# Fitting an antibody to the strands of a BMC domain

How do you grip a surface that mixes oily side chains, charged groups and bare backbone? Covering hydrocarbon pays, but any polar group we bury gives up its water and needs a new partner. That is the problem posed by our target, a bacterial BMC domain-containing protein.

Here is the target: MNEALGMVETYGAVGVVEASDAMVKAADVRLVGKVNVGAGIVTTFVRGDVAAVKAATDAGAAAAQRVGELRSVHVIPRPASEIEKILP

And here is the starting antibody Fv: VH: QVQLVQSGAEVKKPGSSVKVSCKASGGTLSFYLVHWVRQAPGQGLEWMGGITPITGTTDYNQRFKGRVTITADESTSTAYMELSSLRSEDTAVYYCARGGEGYELGSVMAYWGQGTLVTVSS VL: DIVMTQTPLSLSVTPGQPASISCRSSQSLLDSDGDTYLHWYLQKPGQSPQLLIYFVSNRASGVPDRFSGSGSGTDFTLKISRVEAEDVGVYYCMQDVQFPFTFGQGTKLEIK

Predicted starting complex, target first:
Amino acid sequence: MNEALGMVETYGAVGVVEASDAMVKAADVRLVGKVNVGAGIVTTFVRGDVAAVKAATDAGAAAAQRVGELRSVHVIPRPASEIEKILP
Amino acid sequence: QVQLVQSGAEVKKPGSSVKVSCKASGGTLSFYLVHWVRQAPGQGLEWMGGITPITGTTDYNQRFKGRVTITADESTSTAYMELSSLRSEDTAVYYCARGGEGYELGSVMAYWGQGTLVTVSS
Amino acid sequence: DIVMTQTPLSLSVTPGQPASISCRSSQSLLDSDGDTYLHWYLQKPGQSPQLLIYFVSNRASGVPDRFSGSGSGTDFTLKISRVEAEDVGVYYCMQDVQFPFTFGQGTKLEIK
């Protein structure tokens, strides 16, 4: 069964570390990757059931806001099969 | 290997708009920064802006403020750049480029389209 | 905007001889993550640009080891240990440490 995908995009390395830490502590999710998009912007990705991913991304976003700048948050409850091939 | 295929050359009049497409095959655009870069005849490269398709976030070079719009369509793995209020100075080859796989290469222009010549003349 | 300045703007080299291209930025390209956001691209005649070197010194896939990059902060160098005919084209340095991303003016490499 495919898991939900959660994303938190931050400005700066400190924000991404704090968001990632908060996400894995807040719910039963796994960090599955991150992408550096330049200009100090990093996106981190988690997977788990949809409720866990939503809880994790809420916590990650809050953590990112406290120590840096949050750029975006996104949850895909049922990623398409093709998206599964490109995830880390 | 991902390939970026752009739409064909266009001839435009001053004051009109142009929309160039960039379609990925053998891969996807979703998680990668997609850049638009232009090159006027005999000139260097100029970054216009970019989009991260999965988040929809865009960043623009302020030099083009108000004239450039970058969008993406996830379902077709296609990014678009629209430049409005065209001037003769906008005559250039327009390239799309995508970030590479893995963390380090996310914004680095690892894959380039073939370029689209846009000619603006009366 | 970060200004990227290349020298020389044109370079004519005898085959088999070394070549060196300098790139200077108006601000440090070192980010708080410890990486230096300086990349090199090559545009061969009639082609799209291609990635050559990323993060100062890392060769992209398929790039021969005669190409090397070095530098830090604001001063960077691309070296070709022995120039070959296939190396002709325009070399660009580029920063993506902050928006807008900016390129150097380009250095045209020719064989004499």

Every structure and binding outcome here is computed, not measured. Numbering runs sequentially along each chain. Antibody residues are labelled heavy or light, and all others belong to the target. We compare each mutant with the parent, the best design so far.

## Mutant 1

For heavy T28R with heavy E104Q, we'd expect binding on par with the parent's. In CDR-H1, the arginine rests on target Ile86 just as the threonine does. In CDR-H3, the glutamine only grazes Asn36, like the glutamate. Heavy Thr55 picks up contact with His74, but the added positive charge finds no salt bridge. We keep the parent.

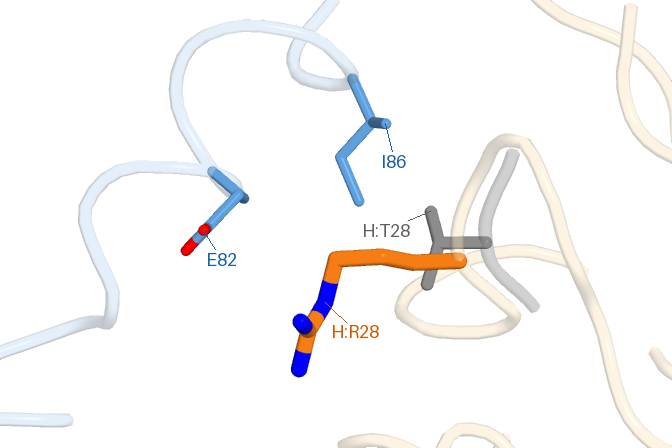
Heavy T28R beside target Glu82 and Ile86, with the old side chain gray, the new one orange and the target's residues blue. Throughout, dashed lines are the polar contacts of just the one model drawn; the text goes by what most predictions agree on, which may be fewer bonds.

## Mutant 2

Relative to the parent, heavy T57I, heavy S107K and light F101Y make a far poorer predicted binder. The mutant has no reliable pose, so we reason from the parent. There, heavy Thr57 hydrogen-bonds to Arg71, which an isoleucine side chain cannot do. Heavy Ser107 and light Phe101 lie along the target from Asn36 to Ala39, where the replacements may fit badly. None is kept.

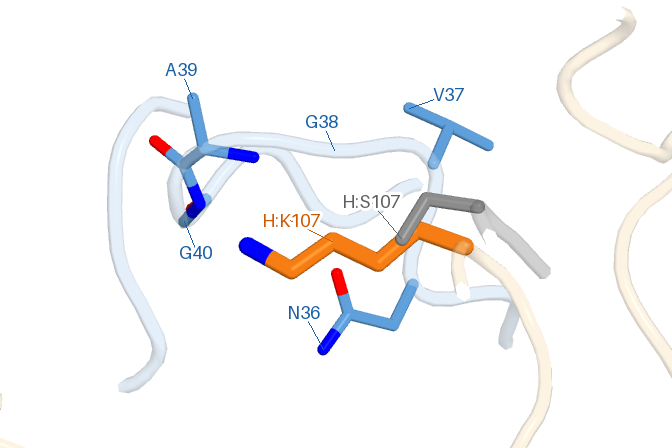
Heavy S107K with the target stretch from Asn36 to Gly40.

## Mutant 3

We check light D33V, F99W and F101R in silico, and they look like a downgrade. In the parent, light Asp33 hardly reaches Asn36, while the two CDR-L3 phenylalanines cover Gly38, Ala39 and Ile41. Putting a charge against that nonpolar turn is plausibly costly, but the mutant's pose is too uncertain to tell. The parent stands.

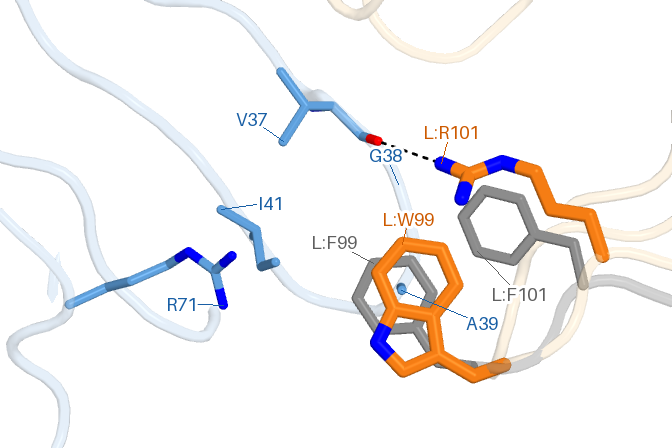
Light F101R and F99W near target Gly38, Ala39, Ile41 and Arg71.

## Mutant 4

With heavy I54M and S107L, predicted affinity will probably stay put. Methionine covers Met7 and Ile76 as isoleucine does, one greasy side chain for another. The leucine leans on Asn36 but lacks the serine's backbone hydrogen bond to it. Hydrogen bonds from heavy Thr57 and heavy Tyr103 also disappear, with no clear net cost. Neither change goes forward.

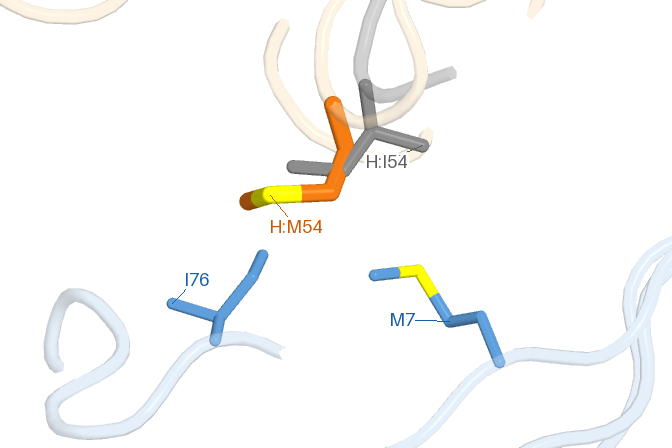
Heavy I54M next to target Met7 and Ile76.

## Mutant 5

In simulations of the complex, the mutant with heavy D59S, light Y37L and light D96Y is predicted to bind less favorably than the parent, and we leave it behind. Its placement is unresolved. Serine cannot reproduce heavy Asp59's salt bridge to Arg71, nor leucine light Tyr37's hydrogen bond to Asn36. A bulky ring at light 96 might also disturb the backbone bond to Ala39.

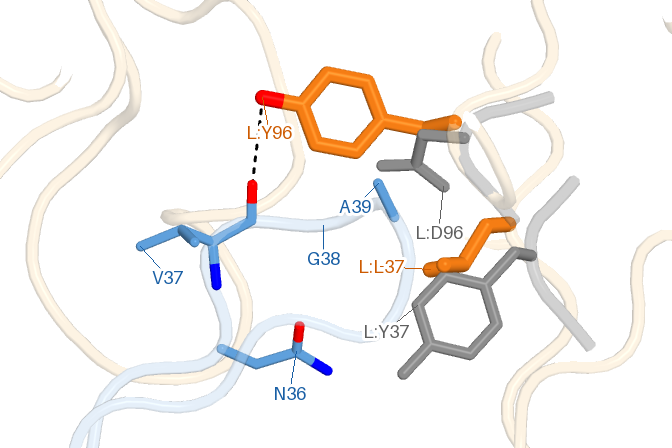
Light D96Y and Y37L around target Asn36 through Ala39.

## Mutant 6

For heavy D59Y, heavy G106L and light V97A, we'd expect weaker binding than the parent's. No dependable structure emerges. Again we remove the charge that pairs with Arg71, and we replace a glycine whose backbone bonds to Asn36. Light Val97 only brushes the target, so the heavy changes seem likelier causes. All three are dropped.

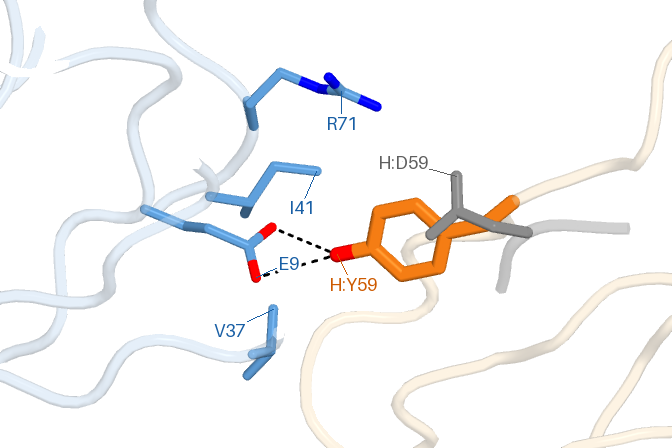
Heavy D59Y among target Glu9, Val37, Ile41 and Arg71.

## Mutant 7

Heavy T52N, heavy S107L and light D96I are predicted to make a poorer binder than the parent, which we retain. We have no trustworthy pose, but the leucine is tolerated in mutant 4. Suspicion therefore shifts toward heavy 52, on the fringe of Glu9 and Val37, or light 96, where a branched side chain could strain the backbone bond to Ala39.

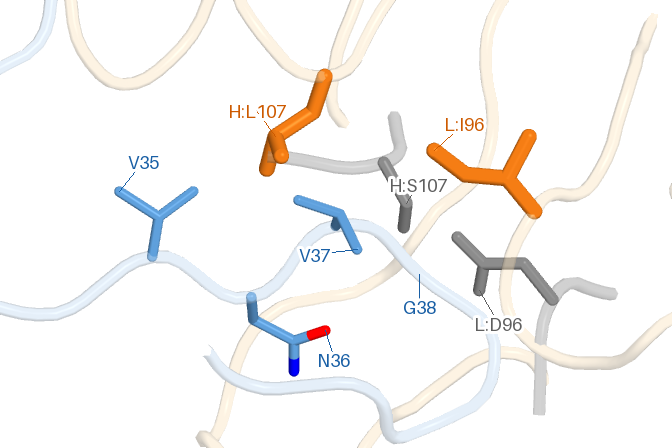
Heavy S107L and light D96I along target Val35 through Gly38.

## Mutant 8

Checked in silico, heavy F31L, L33A and Y103F look like a wash. The leucine holds Phe45, Ile86 and Leu87 but lets go of Leu5 and Ile83. The alanine settles against Val37. Heavy Phe103 keeps the tyrosine's packing, though not its backbone bond to Asn36. Small gains and losses may cancel, and the starting design remains our parent.

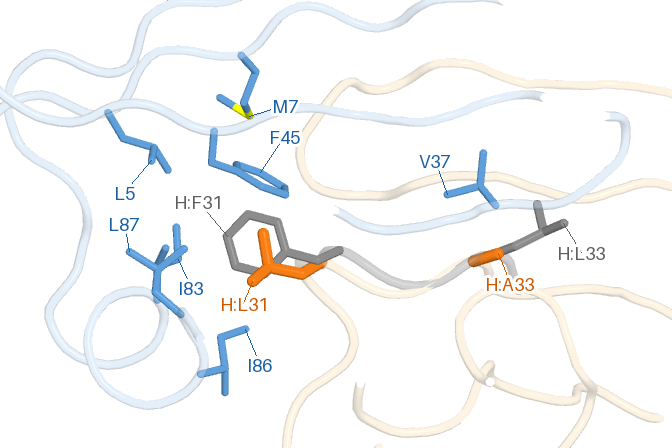
Heavy F31L and L33A with target Leu5, Val37, Phe45, Ile83, Ile86 and Leu87.

## Mutant 9

With heavy L33Y, E101F and G106P, affinity is expected to increase. Look at heavy 101: glutamate has no stable partner, whereas phenylalanine reaches Gly33, Val35, Phe45 and Leu87. Covering that hydrophobic patch is an attractive explanation, although the changes come together. Heavy Tyr33 also meets Val37.

The loop's bonding shifts too. Heavy Pro106 and heavy Tyr103 no longer make backbone bonds to Asn36, while heavy Gly102 gains one to Lys34. This mutant becomes the parent.

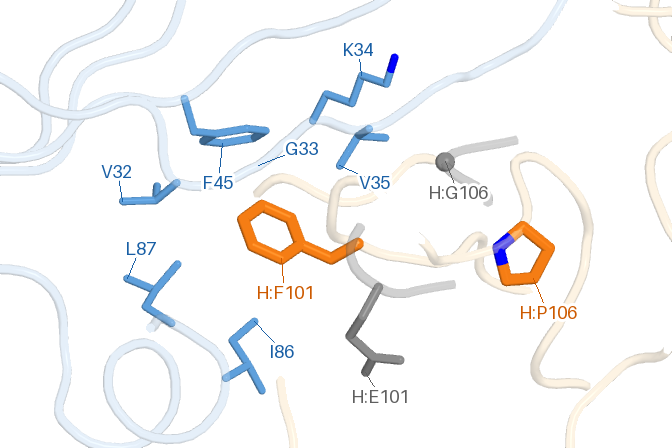
Heavy E101F and G106P near target Gly33, Val35, Phe45 and Leu87, with the earlier binder laid onto the mutant's pose.

## Mutant 10

In simulations, heavy G102F with light V97T is predicted to bind less favorably than the parent. The new ring reaches Gly33, Leu87 and Pro88, but the glycine's backbone bond to Lys34 goes, as does light Phe101's contact with Val37. Light Thr97 stays as peripheral as the valine. In this setting, the added packing may not repay the rearrangement. We keep the parent.

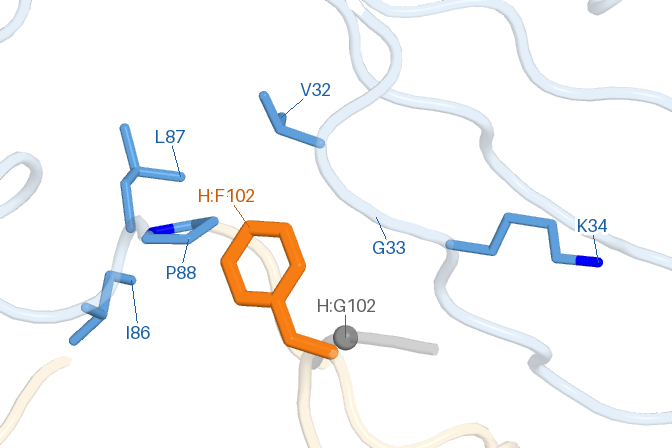
Heavy G102F beside target Gly33, Lys34, Leu87 and Pro88.

## Mutant 11

For heavy G102F with light V97T and F101Y, we'd expect far weaker binding than the parent's, so nothing carries forward. Only light F101Y separates this from mutant 10, which points to the extra hydroxyl. The parent's ring sits against Val37, Gly38 and Ala39, perhaps too snugly for an added polar group, though we lack a firm pose to confirm it.

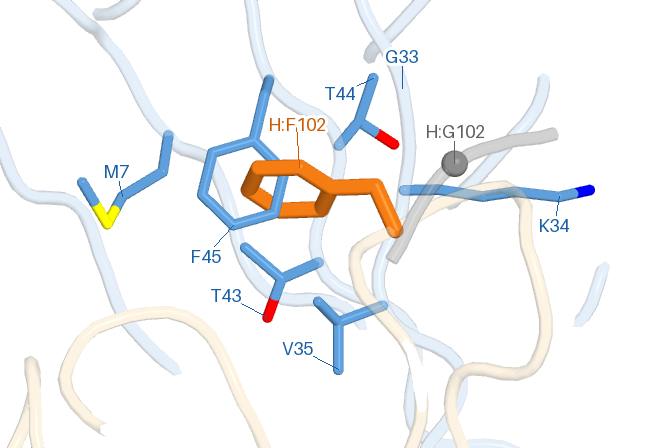
Heavy G102F near target Gly33, Lys34, Val35 and Phe45, with the mutant laid onto the parent's pose.

## Mutant 12

Relative to the parent, heavy E104D, light D96N and light V97T make a better predicted binder. Light Asn96 preserves the contacts with Gly38 and Ala39 and adds a hydrogen bond to the backbone of Val37. An amide can donate a hydrogen bond where a carboxylate cannot. That is our likeliest explanation, since the other two positions make little or no contact before or after, but it isn't tested alone. All three go forward.

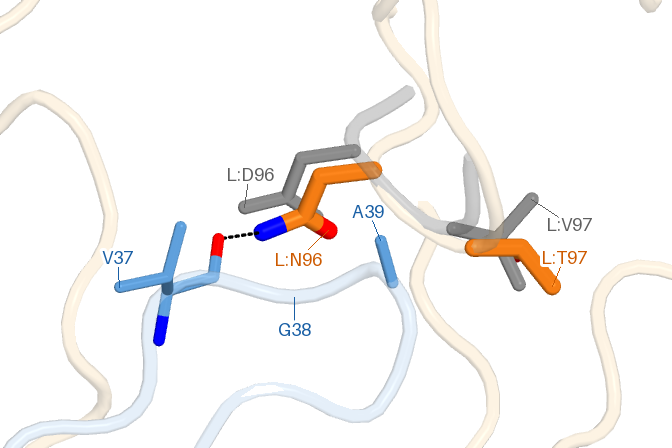
Light D96N and V97T at target Val37, Gly38 and Ala39.

## Mutant 13

We run heavy Y33N, heavy S107D and light T97A in silico and see a major downgrade. The complex cannot be placed with confidence. Asparagine removes the ring that covers Val37, and aspartate brings a charge to where the serine hydrogen-bonds with the backbone of Asn36. Either could matter more than trimming the peripheral light Thr97. The parent stays.

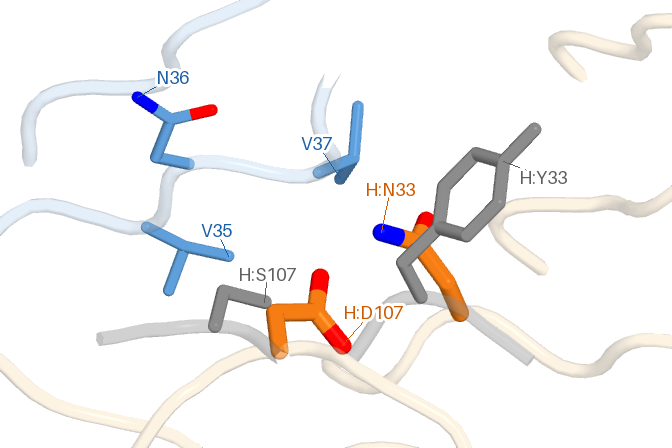
Heavy S107D and Y33N alongside target Val35, Asn36 and Val37.

## Mutant 14

With heavy F31L, Y33D and F101W, predicted affinity falls sharply, and we discard the set. Without a settled pose, we can only infer why. Aspartate would put a charge by hydrophobic Val37, and tryptophan may overfill the space by Val35, Phe45 and Leu87. The leucine, tolerated in mutant 8, is a weaker suspect.

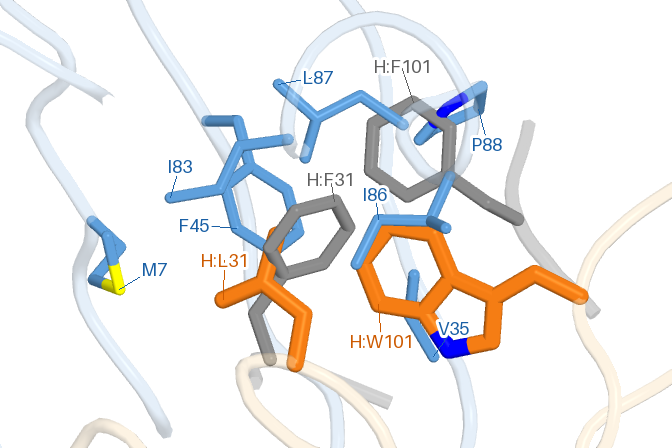
Heavy F101W and F31L among target Val35, Phe45, Ile83, Ile86 and Leu87.

## Mutant 15

In simulations, heavy T52W with G102F is predicted to bind more favorably than the parent. Where threonine just skims Glu9, tryptophan spreads across Glu9, Val35, Val37, Thr43 and Phe45. Heavy Phe102 trades the backbone bond to Lys34 for broad packing on Val32 through Val35, Phe45, Leu87 and Pro88.

Remember that this phenylalanine also appears in mutants 10 and 11. Its value may depend on the tryptophan or on the changes from mutant 12, or the tryptophan may simply outweigh its cost. Both changes join the parent.

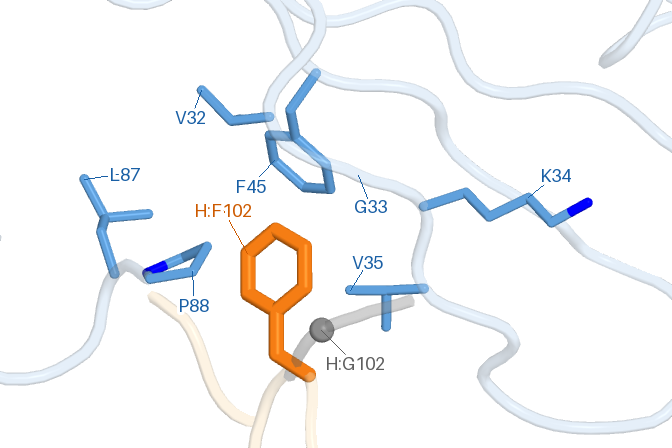
Heavy G102F with target Val32 through Val35, Phe45, Leu87 and Pro88.

## Mutant 16

For heavy F31L, light A60Y and light F101Y, we'd expect much weaker binding than the parent's. Light Tyr101 actually gains a hydrogen bond to the backbone of Val37. Meanwhile heavy Phe101 loses Val35, Phe45 and Leu87, and heavy Leu31 gives up Leu5 and Ile76. Light 60 stays off the target. Perhaps accommodating the hydroxyl shifts the antibody at the expense of hydrophobic packing. We keep the parent.

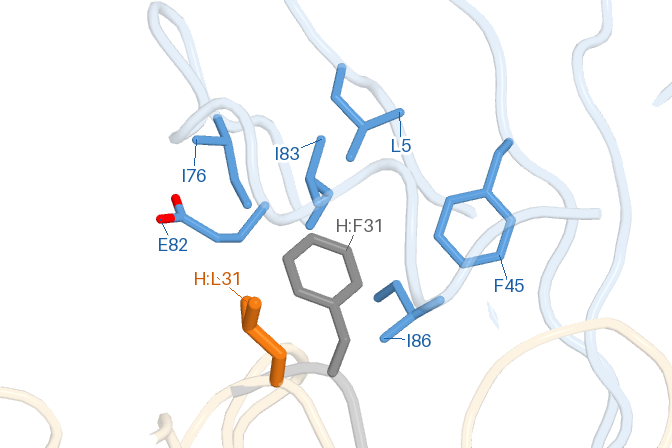
Heavy F31L near target Leu5, Ile76, Ile83 and Ile86.

## Mutant 17

Heavy F31L, heavy F101Y and light T97I make a far poorer predicted binder than the parent, and none is retained. Heavy Tyr101 loses the phenylalanine's hold on Val35, Phe45, Ile86 and Leu87, and neighboring heavy Phe102 slips off Gly33 and Lys34. The leucine again covers less, while light 97 remains marginal. A plausible reading is that this oily patch has no partner for a hydroxyl.

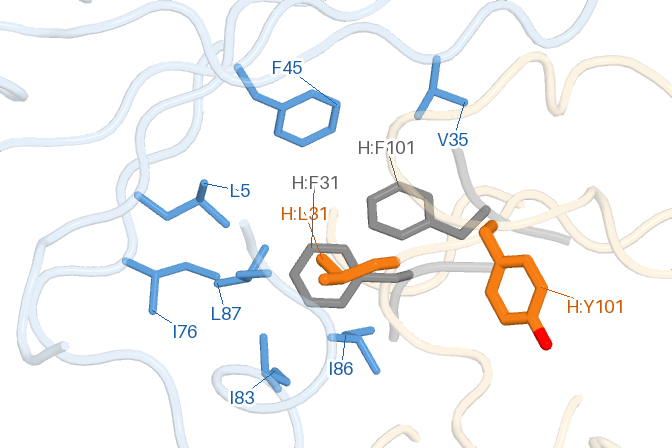
Heavy F31L and F101Y with target Val35, Phe45, Ile83, Ile86 and Leu87.

## Mutant 18

Checked in silico, heavy F31L, heavy M109F and light A60Y look like an upgrade, and we adopt all three. Heavy Leu31 keeps Ile86 and exchanges Leu5, Ile76 and Ile83 for Met7. Heavy Tyr33 gains a hydrogen bond to Glu9, and heavy Trp52 moves onto Met7, leaving Val35, Val37 and Phe45.

Neither heavy 109 nor light 60 steadily touches the target before or after, so their contacts don't explain the gain; an indirect effect on the loops is possible. Two of these changes also occur in mutant 16, strengthening the case against light F101Y there.

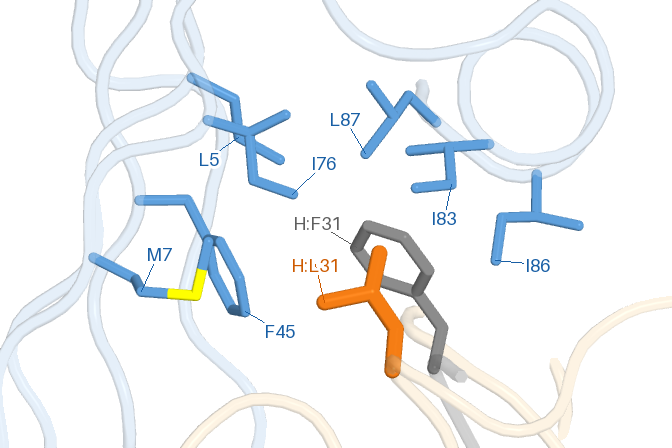
Heavy F31L among target Leu5, Met7, Ile76, Ile83 and Ile86.

## What this target wants

Mutant 18 is our best design overall, predicted to bind far better than the start and modelled in a confident pose. It carries heavy F31L, L33Y, T52W, E101F, G102F, E104D, G106P and M109F, with light A60Y, D96N and V97T.

Here is its sequence: VH: QVQLVQSGAEVKKPGSSVKVSCKASGGTLSLYYVHWVRQAPGQGLEWMGGIWPITGTTDYNQRFKGRVTITADESTSTAYMELSSLRSEDTAVYYCARGGFFYDLPSVFAYWGQGTLVTVSS VL: DIVMTQTPLSLSVTPGQPASISCRSSQSLLDSDGDTYLHWYLQKPGQSPQLLIYFVSNRYSGVPDRFSGSGSGTDFTLKISRVEAEDVGVYYCMQNTQFPFTFGQGTKLEIK

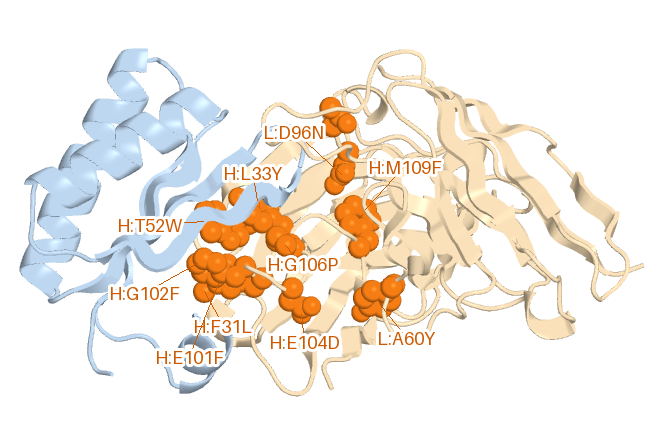
The final complex, with the target pale blue, the binder pale orange and side chains that differ from the start as orange spheres.

The predictions favor aromatic coverage of the target's strands. That means phenylalanines at heavy 101 and 102 around Phe45, tryptophan at heavy 52 over Met7, Glu9 and Thr43, and tyrosine at heavy 33 to cover Val37 and bond with Glu9. Leucine suffices at heavy 31. These choices arrive in groups, and heavy Phe102 is favored only in designs that also carry heavy Trp52.

Around that core, the favored designs match polar partners: heavy Asp59 with Arg71, light Tyr37 with Asn36, and light Asn96 with the backbone at Ala39. Phenylalanines at light 99 and 101 cover the same turn.

The clearest thing to avoid is tyrosine at light 101. With less certainty about individual causes, the predictions also disfavor tyrosine or tryptophan at heavy 101, small polar residues at heavy 33, charges at heavy 107 or light 101, and loss of the acid at heavy 59. On this surface, a new hydrogen bond appears worthwhile only if enough of the hydrophobic packing survives it.